# Minibinder design against an Acinetobacter pentapeptide repeat protein

The target was a pentapeptide repeat-containing protein from Acinetobacter, possibly a single domain of it. Its binding site spanned several strands and adjoining loops, mixing basic side chains with hydrophobic patches. All structures and binding outcomes here were computed, and none was checked by experiment.

Target sequence: MMYDFMFEQNFRSFVYIGKFQFNAVNLHRVRFYNIHFIGFTWFKTNLRGAFFIKCHFEHCYFIETNMITLIIHQSRIENCTFKCCNMKYMQISKTKFVNCQINSQLSFDFI

Starting binder, 76 residues: MSKNKNGYPNSNAPISEEELEGDYAQQIKDIAEEIGETKPELGKKIKKELQEALKSKDKLEKLRKLLKKAMKKLDE

Structure prediction before any mutation:
């Protein structure tokens, strides 16, 4: 029930710290602005069409997550791991990846 | 087939061209709204260009190009 409220929501200027897991959550078209995700696990999460803008991911895991058309812009992604994610048609721009492991099928558009 | 028992999309399911176009169109609209908070005329221009792209026979290509343009304008 609580997770049904999160899709298509707009979240701004939060720092979220902790070993938290999204498990089979529908975050379709969710918009995250200026969020710092530390120690998050995104497990079987639907991020299709979502936005991460000016976000910082640190020590996060994306596992079996739908990232089709996901936009990541002006962000920093460091010490993160992506396993078995669908990354088709992702749009990544002005974003740095630092010390990341990616073992997913990839389809990127860099701007 | 693209959804589980509870109607949530499967992470590995393909999407149709219509769904992809829908994603791009919504994303352009969302960016135009964000830009319009500080630059209302630019936001309106992008929304107008979106409507023109949606009428085109080359819809997917025009939406992709407009999305890239809108992303660049977001930084300005």
């Amino acid at each position: 029930m609580m997770y049904d409220f999160m899709f298509e929501q707009n979240f701004r200027s939060f720092v979220y710290i902790g070993k938290f897991q999204f498990n089979a959550v529908n975050l379709h078209r969710v918009r995250f602005y200026n969020i710092h995700f530390i120690g998050f696990t995104w497990f079987k999460t639907n991020l299709r069409g979502a936005f991460f803008i000016k976000c910082h991911f640190e020590h996060c895991y994306f596992i079996e997550t739908n990232m089709i058309t996901l936009i990541i812009h002006q962000s920093r992604i460091e010490n993160c791991t992506f396993k078995c994610c669908n990354m088709k048609y992702m749009q990544i721009s002005k974003t740095k990846f630092v010390n990341c492991q990616i073992n997913s099928q990839l389809s990127f558009d860099f701007i | 087939m693209s959804k589980n028992k509870n109607g949530y999309p499967n992470s590995n399911a393909p999407i149709s061209e219509e769904e992809l176009e829908g994603d791009y169109a919504q994303q352009i609209k969302d960016i135009a709204e964000e830009i319009g908070e500080t630059k209302p005329e630019l936001g309106k221009k992008i929304k107008k260009e979106l409507q023109e792209a949606l009428k085109s026979k080359d819809k997917l290509e025009k939406l992709r190009k407009l999305l890239k343009k809108a992303m660049k304008k977001l930084d300005e």

The binder met the site with its N-terminal loop, helix 1 and helix 3. Each design added mutations to the template, meaning the best binder up to that point.

## Helix 1 and the N-terminal loop

Following Leu20Val, predicted affinity for the target decreased sharply relative to the template. In helix 1, binder Leu20 had rested against target Tyr89, whereas the valine design could not be placed reliably. A shorter, β-branched side chain may have fallen short of the ring, and valine also suits helices less well.

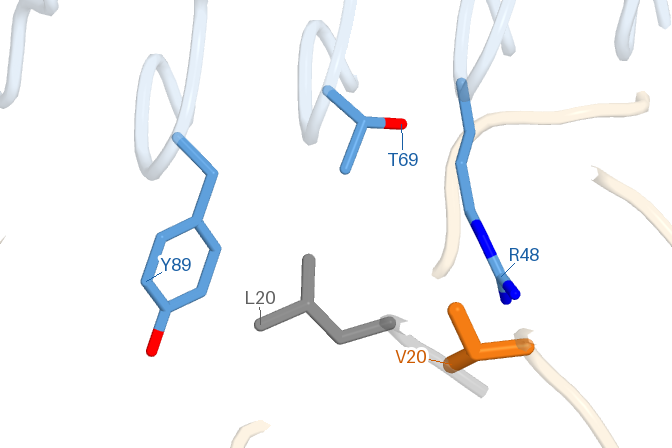
Leu20Val overlaid on the template's pose near target Arg48, Thr69 and Tyr89, with the old side chain gray, the new one orange and target residues blue. In every panel, a dashed line is a polar contact in that particular model; the text goes by what most predictions agree on, which may be fewer bonds.

Introduced into the binder, Tyr8Asn + Tyr24Arg gave improved predicted affinity. Loop position 8 gave up its packing on target Asn26. In helix 1, Tyr24 had only grazed the target, but Arg24 packed on target Thr69 and hydrogen-bonded to the backbone of Thr69 and Tyr89. Arginine's reach and hydrogen-bond donors plausibly suited these loops, although neither mutation was tested alone. This design became the template.

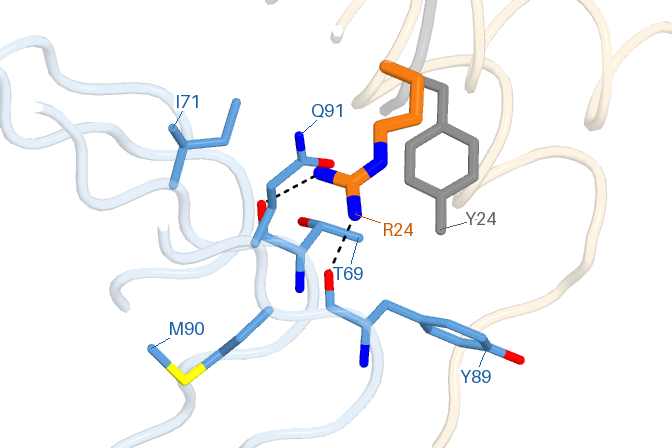
Tyr24Arg beside target Thr69, Ile71, Tyr89 and Gln91.

Our model suggested that Pro9Glu + Glu34Tyr did not appreciably affect recognition of the target. Loop position 9 made no lasting contact with either side chain. In helix 1, Tyr34 lay against target Arg12 and Tyr33, where the glutamate had only brushed Tyr33. The added packing brought no net benefit, and the template was kept.

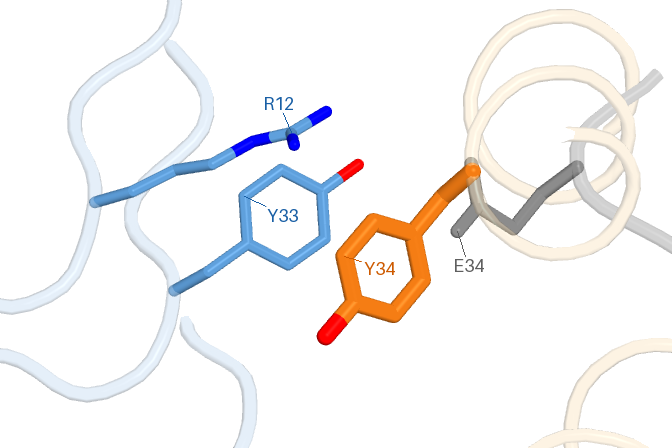
Glu34Tyr beside target Arg12 and Tyr33.

The Ser11Val design was set against the template, and its predicted binding was essentially indistinguishable. Binder Ser11, in the loop, had made a backbone hydrogen bond to target Asn66. Val11 made one to target Asn86 instead and packed on Glu64, Thr65, Cys85 and Asn86. Because these bonds used the binder's main chain, the serine hydroxyl was probably dispensable. The mutation was not retained.

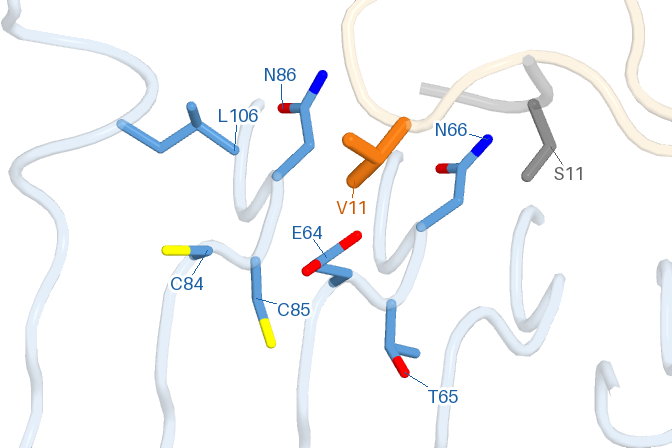
Ser11Val near target Glu64, Thr65, Asn66 and Asn86, with the old binder overlaid on the new pose.

## Helix 3 and accompanying loop positions

For Ser11Gln + Leu67His, the model's verdict was a probable large impairment. Binder Gln11 packed on target Glu64, Thr65 and Asn66, and its backbone bonded to Asn86. In helix 3, His67 kept leucine's contact with target Ile71 and added a hydrogen bond to Gln91, while binder Leu74 lost target Ile53. A polar ring may have been a poor neighbor for Ile71, but the contacts did not clearly explain so large a drop. Both mutations were discarded.

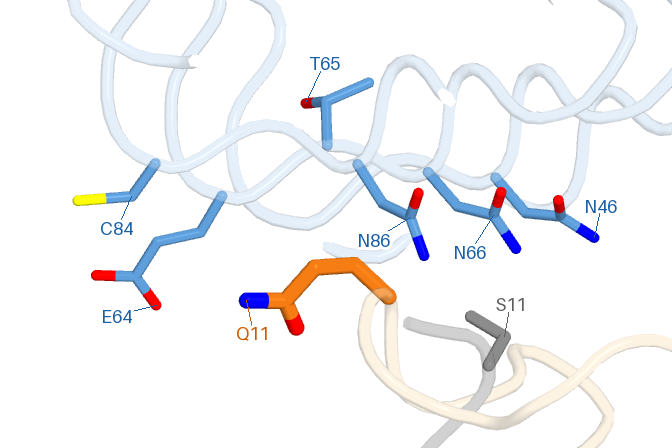
Ser11Gln beside target Glu64, Thr65, Asn66 and Asn86.

Here Asp75Gly lowered predicted binding. At the end of helix 3, binder Asp75 had hydrogen-bonded to target His73 and Gln74 and formed a salt bridge with Lys94. Glycine retained only a faint touch on Gln74, and the binder shifted. The carboxylate had probably anchored the helix end on this polar patch, and it stayed in the template.

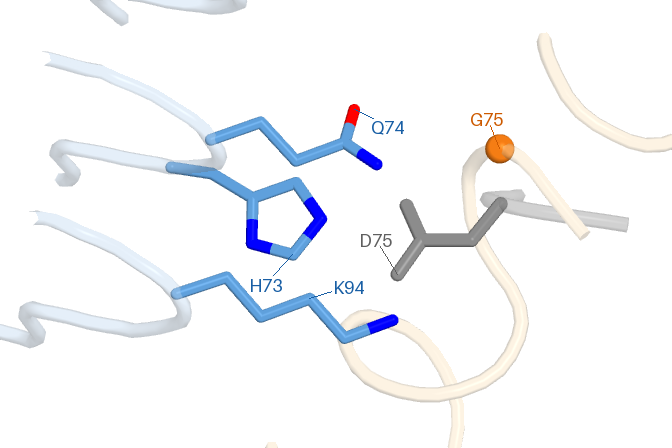
Asp75Gly beside target His73, Gln74 and Lys94.

With Met71Leu, predicted affinity increased over that of the template. Binder Met71, in helix 3, had packed on target His73 and Gln91. Leu71 packed on target Ile71 and His73, and its backbone hydrogen-bonded to His73. The branched, less flexible side chain probably fitted the hydrophobic strand surface more snugly. This design became the template.

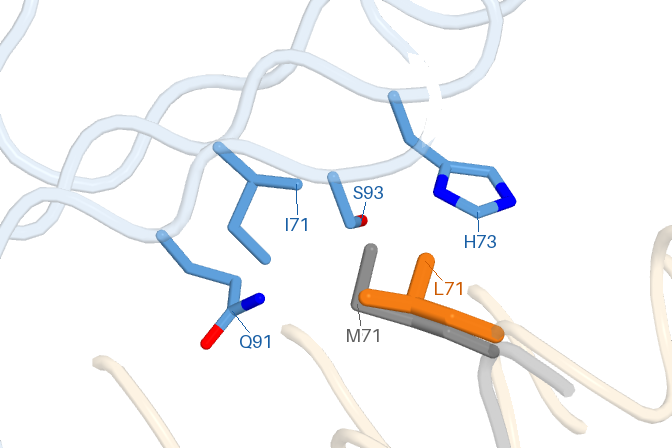
Met71Leu beside target Ile71, His73, Gln91 and Ser93.

Once introduced, Gly7Tyr + Asp75Glu compromised predicted affinity. Loop position 7 had no stable target contact before or after. Binder Glu75 preserved the packing and the salt bridge to target Lys94 but lost the hydrogen bond to His73. The longer acid may have misplaced its carboxylate, though an effect of replacing the flexible glycine could not be excluded. Neither mutation was kept.

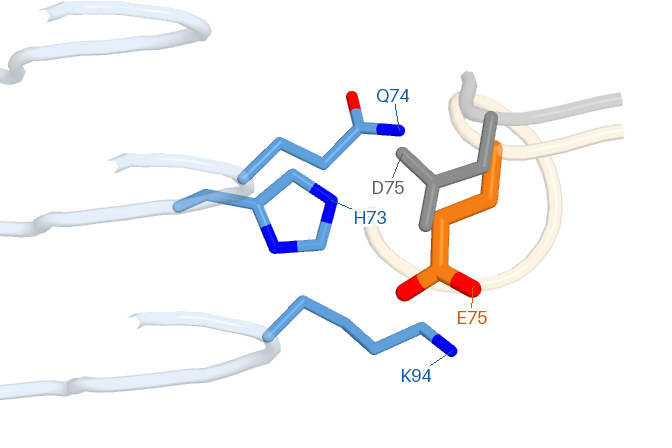
Asp75Glu beside target His73, Gln74 and Lys94.

## The surface around target Arg29, Arg48 and Tyr89

Our model suggested that Ile15Lys severely hindered recognition of the target. From the loop, binder Ile15 had nestled against target Arg48, Ile68 and Tyr89; with lysine, no dependable complex emerged. The likely cause was the loss of a compact hydrophobic contact together with a new positive charge beside Arg48. Isoleucine was retained.

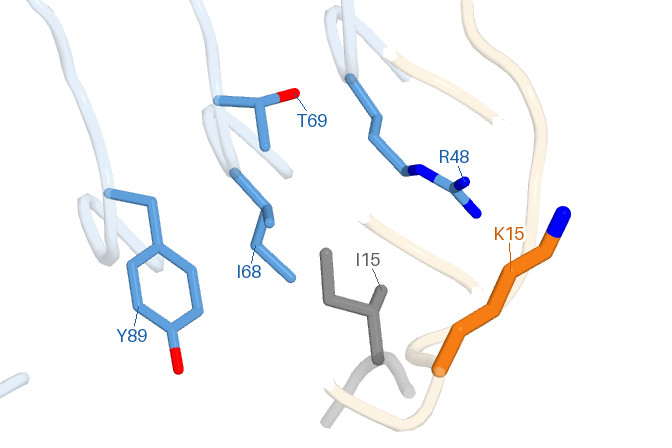
Ile15Lys overlaid on the template's pose near target Arg48, Ile68 and Tyr89.

Compared with the template, the Asp23Tyr + Leu67Ala design was far inferior in predicted binding. In helix 1, binder Asp23 had formed salt bridges with target Arg29 and Arg48 and a hydrogen bond with Thr69, while binder Leu67 had covered target Ile71. The new design's placement was uncertain. Either the bulky, neutral tyrosine or the undersized alanine could have been responsible, and both were dropped.

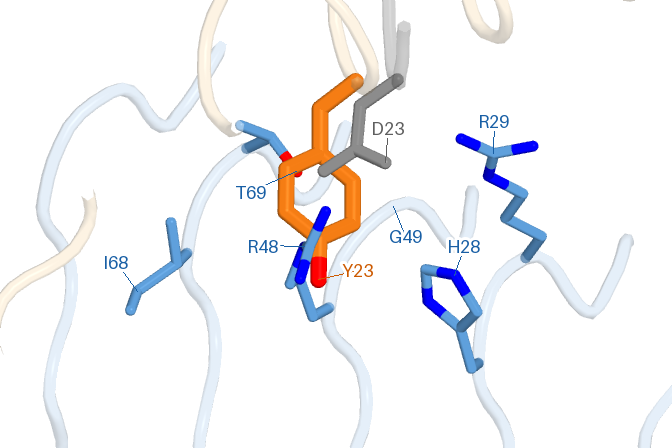
Asp23Tyr overlaid on the template's pose near target Arg29, Arg48 and Thr69.

Lys5Arg + Asn6Leu was a probable wash in the model. Binder Lys5 had made no persistent contact, and Asn6 had only skimmed target Arg48. Both replacements brushed target Asn26, with Leu6 also grazing Ala24. This end of the loop appeared too loosely engaged to matter much, and the template stood.

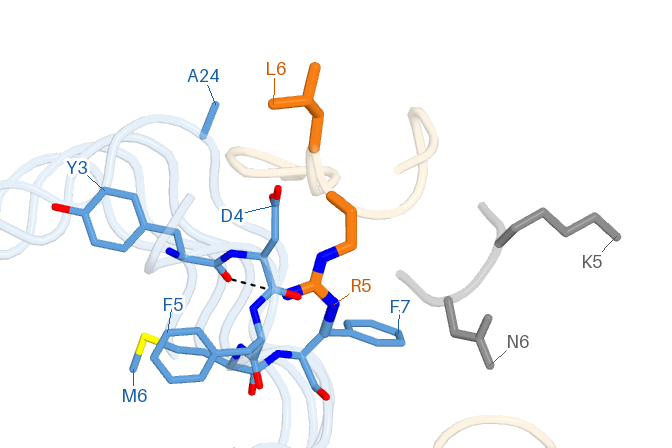
Lys5Arg + Asn6Leu near target Tyr3, Phe5, Phe7 and Ala24, with the old binder overlaid on the new pose.

Here Asp23Gln lowered predicted binding steeply. Binder Gln23 still packed on target Gly49 and Thr69, but the salt bridges to Arg29 and Arg48 and the hydrogen bond to Thr69 disappeared. The binder shifted, and its Gly22 lost a backbone hydrogen bond to target Arg29. This single mutation suggested that the arginines needed a negative partner, consistent with the earlier tyrosine design. Aspartate was kept.

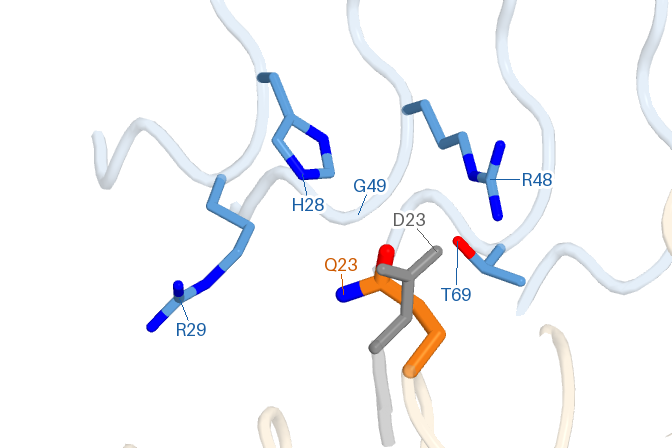
Asp23Gln beside target Arg29, Arg48, Gly49 and Thr69.

After Leu20Phe, predicted affinity fell far below the template's. Binder Leu20 had packed on target Tyr89, and the phenylalanine design yielded no trustworthy binding geometry. Taken with the valine result, this implied that hydrophobicity alone was insufficient and that leucine's size and shape mattered. The template was unchanged.

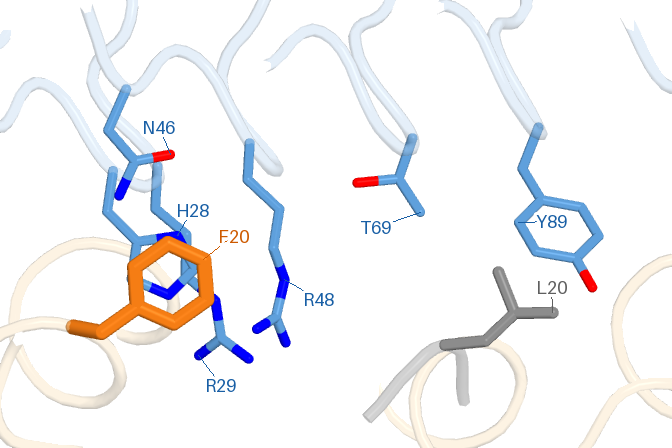
Leu20Phe overlaid on the template's pose near target Arg48, Thr69 and Tyr89.

## The target's Thr69 and Tyr89 loops and the interface rim

In the binder, Asn12Gly + Arg24Trp badly compromised predicted affinity. Binder Asn12 had only lightly touched target Asn86 and Leu106, whereas Arg24 had bonded to the backbone of target Thr69 and Tyr89. The model could not settle on a complex. A rigid indole was unlikely to reproduce those bonds, although glycine may also have loosened the loop. Neither mutation was adopted.

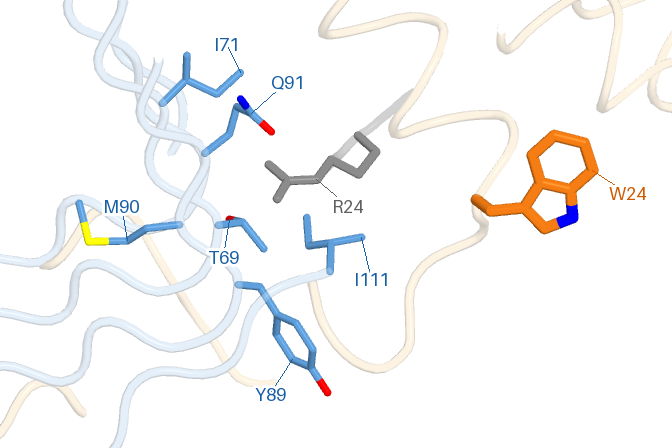
Arg24Trp overlaid on the template's pose near target Thr69, Ile71 and Tyr89.

Our model suggested that Asn6Asp + Asn8Arg left recognition about the same. Binder position 6 lost its marginal contact with target Arg48, and position 8, previously unengaged, just reached target Ala24. These peripheral loop positions seemed tolerant of added charge, and the template was retained.

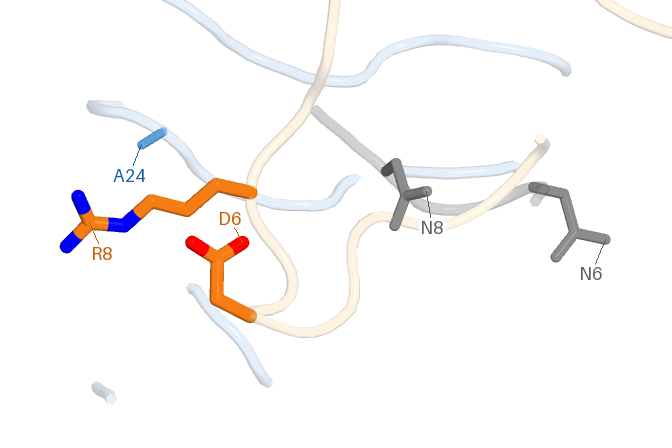
Asn6Asp + Asn8Arg near target Ala24, with the old binder overlaid on the new pose.

Set against the template, Gly22Lys + Arg24Glu showed greatly inferior predicted binding. Binder Gly22 had made a backbone hydrogen bond to target Arg29, and Arg24 had held the target's Thr69 and Tyr89 loops. Neither replacement maintained a contact. The binder moved, breaking the salt bridges from its Glu19 to target Arg48 and its Asp23 to target Arg29. Lysine may have been repelled by Arg29, and glutamate could not donate hydrogen bonds to backbone carbonyls. The pair was rejected.

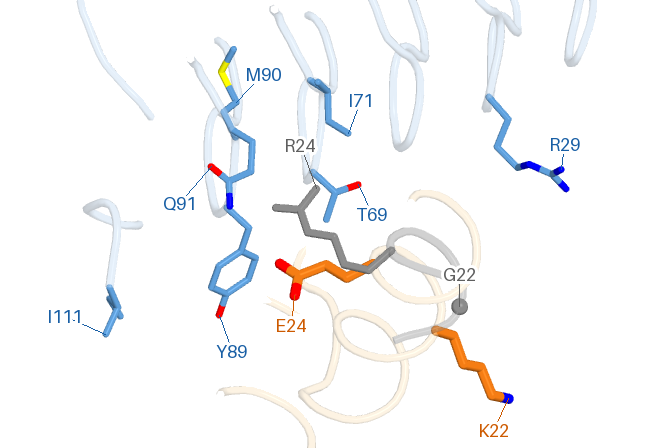
Gly22Lys + Arg24Glu beside target Arg29, Thr69 and Tyr89.

For Arg24Glu + Glu34Gln, the prediction was a probable severe impairment, with no reliable placement on the target. Besides removing the arginine that had bonded to the target backbone, the pair neutralized binder Glu34, which in this template formed a salt bridge with target Arg12 and packed on Tyr33. Position 24 was the likelier cause, since both designs with glutamate there fared poorly and an earlier one had tolerated tyrosine at 34. Neither mutation was carried forward.

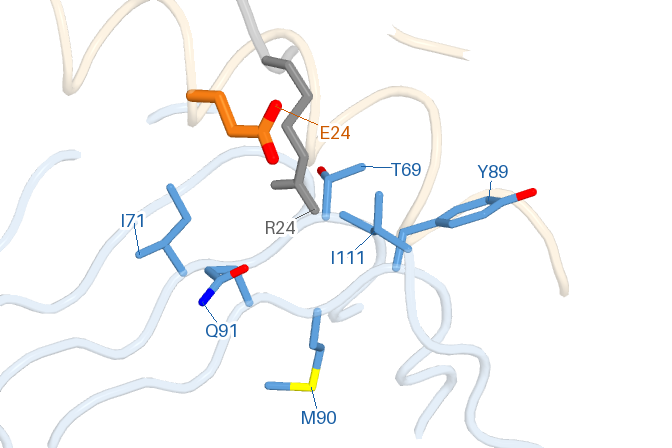
Arg24Glu overlaid on the template's pose near target Thr69, Ile71 and Tyr89.

## The resulting binder and the target's preferences

The best design overall carried Tyr8Asn + Tyr24Arg + Met71Leu. Its interface was modelled with confidence, and its predicted binding was far better than the starting binder's.

Final sequence: MSKNKNGNPNSNAPISEEELEGDRAQQIKDIAEEIGETKPELGKKIKKELQEALKSKDKLEKLRKLLKKALKKLDE

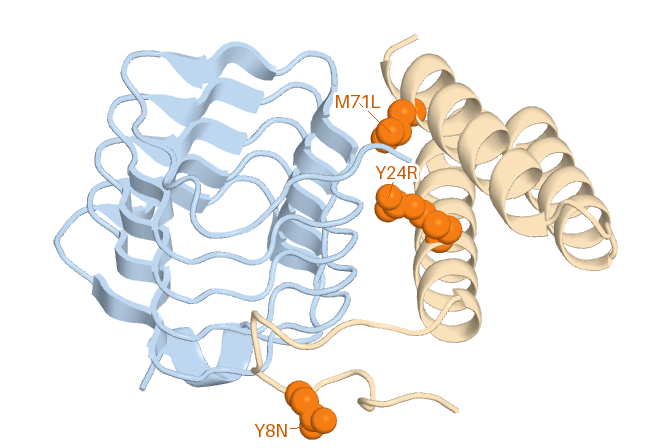
The final complex, with the target pale blue, the binder pale orange and side chains that differ from the start as orange spheres.

The predictions favored a binder centered on helix 1 and the preceding loop. They called for aspartate at binder position 23 to pair with target Arg29 and Arg48, alongside Glu19. They also favored arginine at 24 to reach the backbone of target Thr69 and Tyr89, though that evidence came entirely from paired mutations. Binder Ile15 and Leu20 supplied compact hydrophobic packing around target Tyr89.

On helix 3, the predictions favored leucine at binder position 71 and, less certainly, at 67, both against target Ile71. Aspartate was preferred at 75, facing target His73 and Lys94. Binder positions 5, 6, 8, 9, 11 and 34 accepted at least some substitutions with little net change.

The modelled results argued against neutralizing binder Asp23, placing lysine at 15, making Leu20 smaller or larger, or removing the side chain at 75. Designs with glutamate or tryptophan at 24 also fared poorly. Extra packing at the rim did not by itself improve predicted binding, which appeared to depend more on matching charge and shape at the center of the site.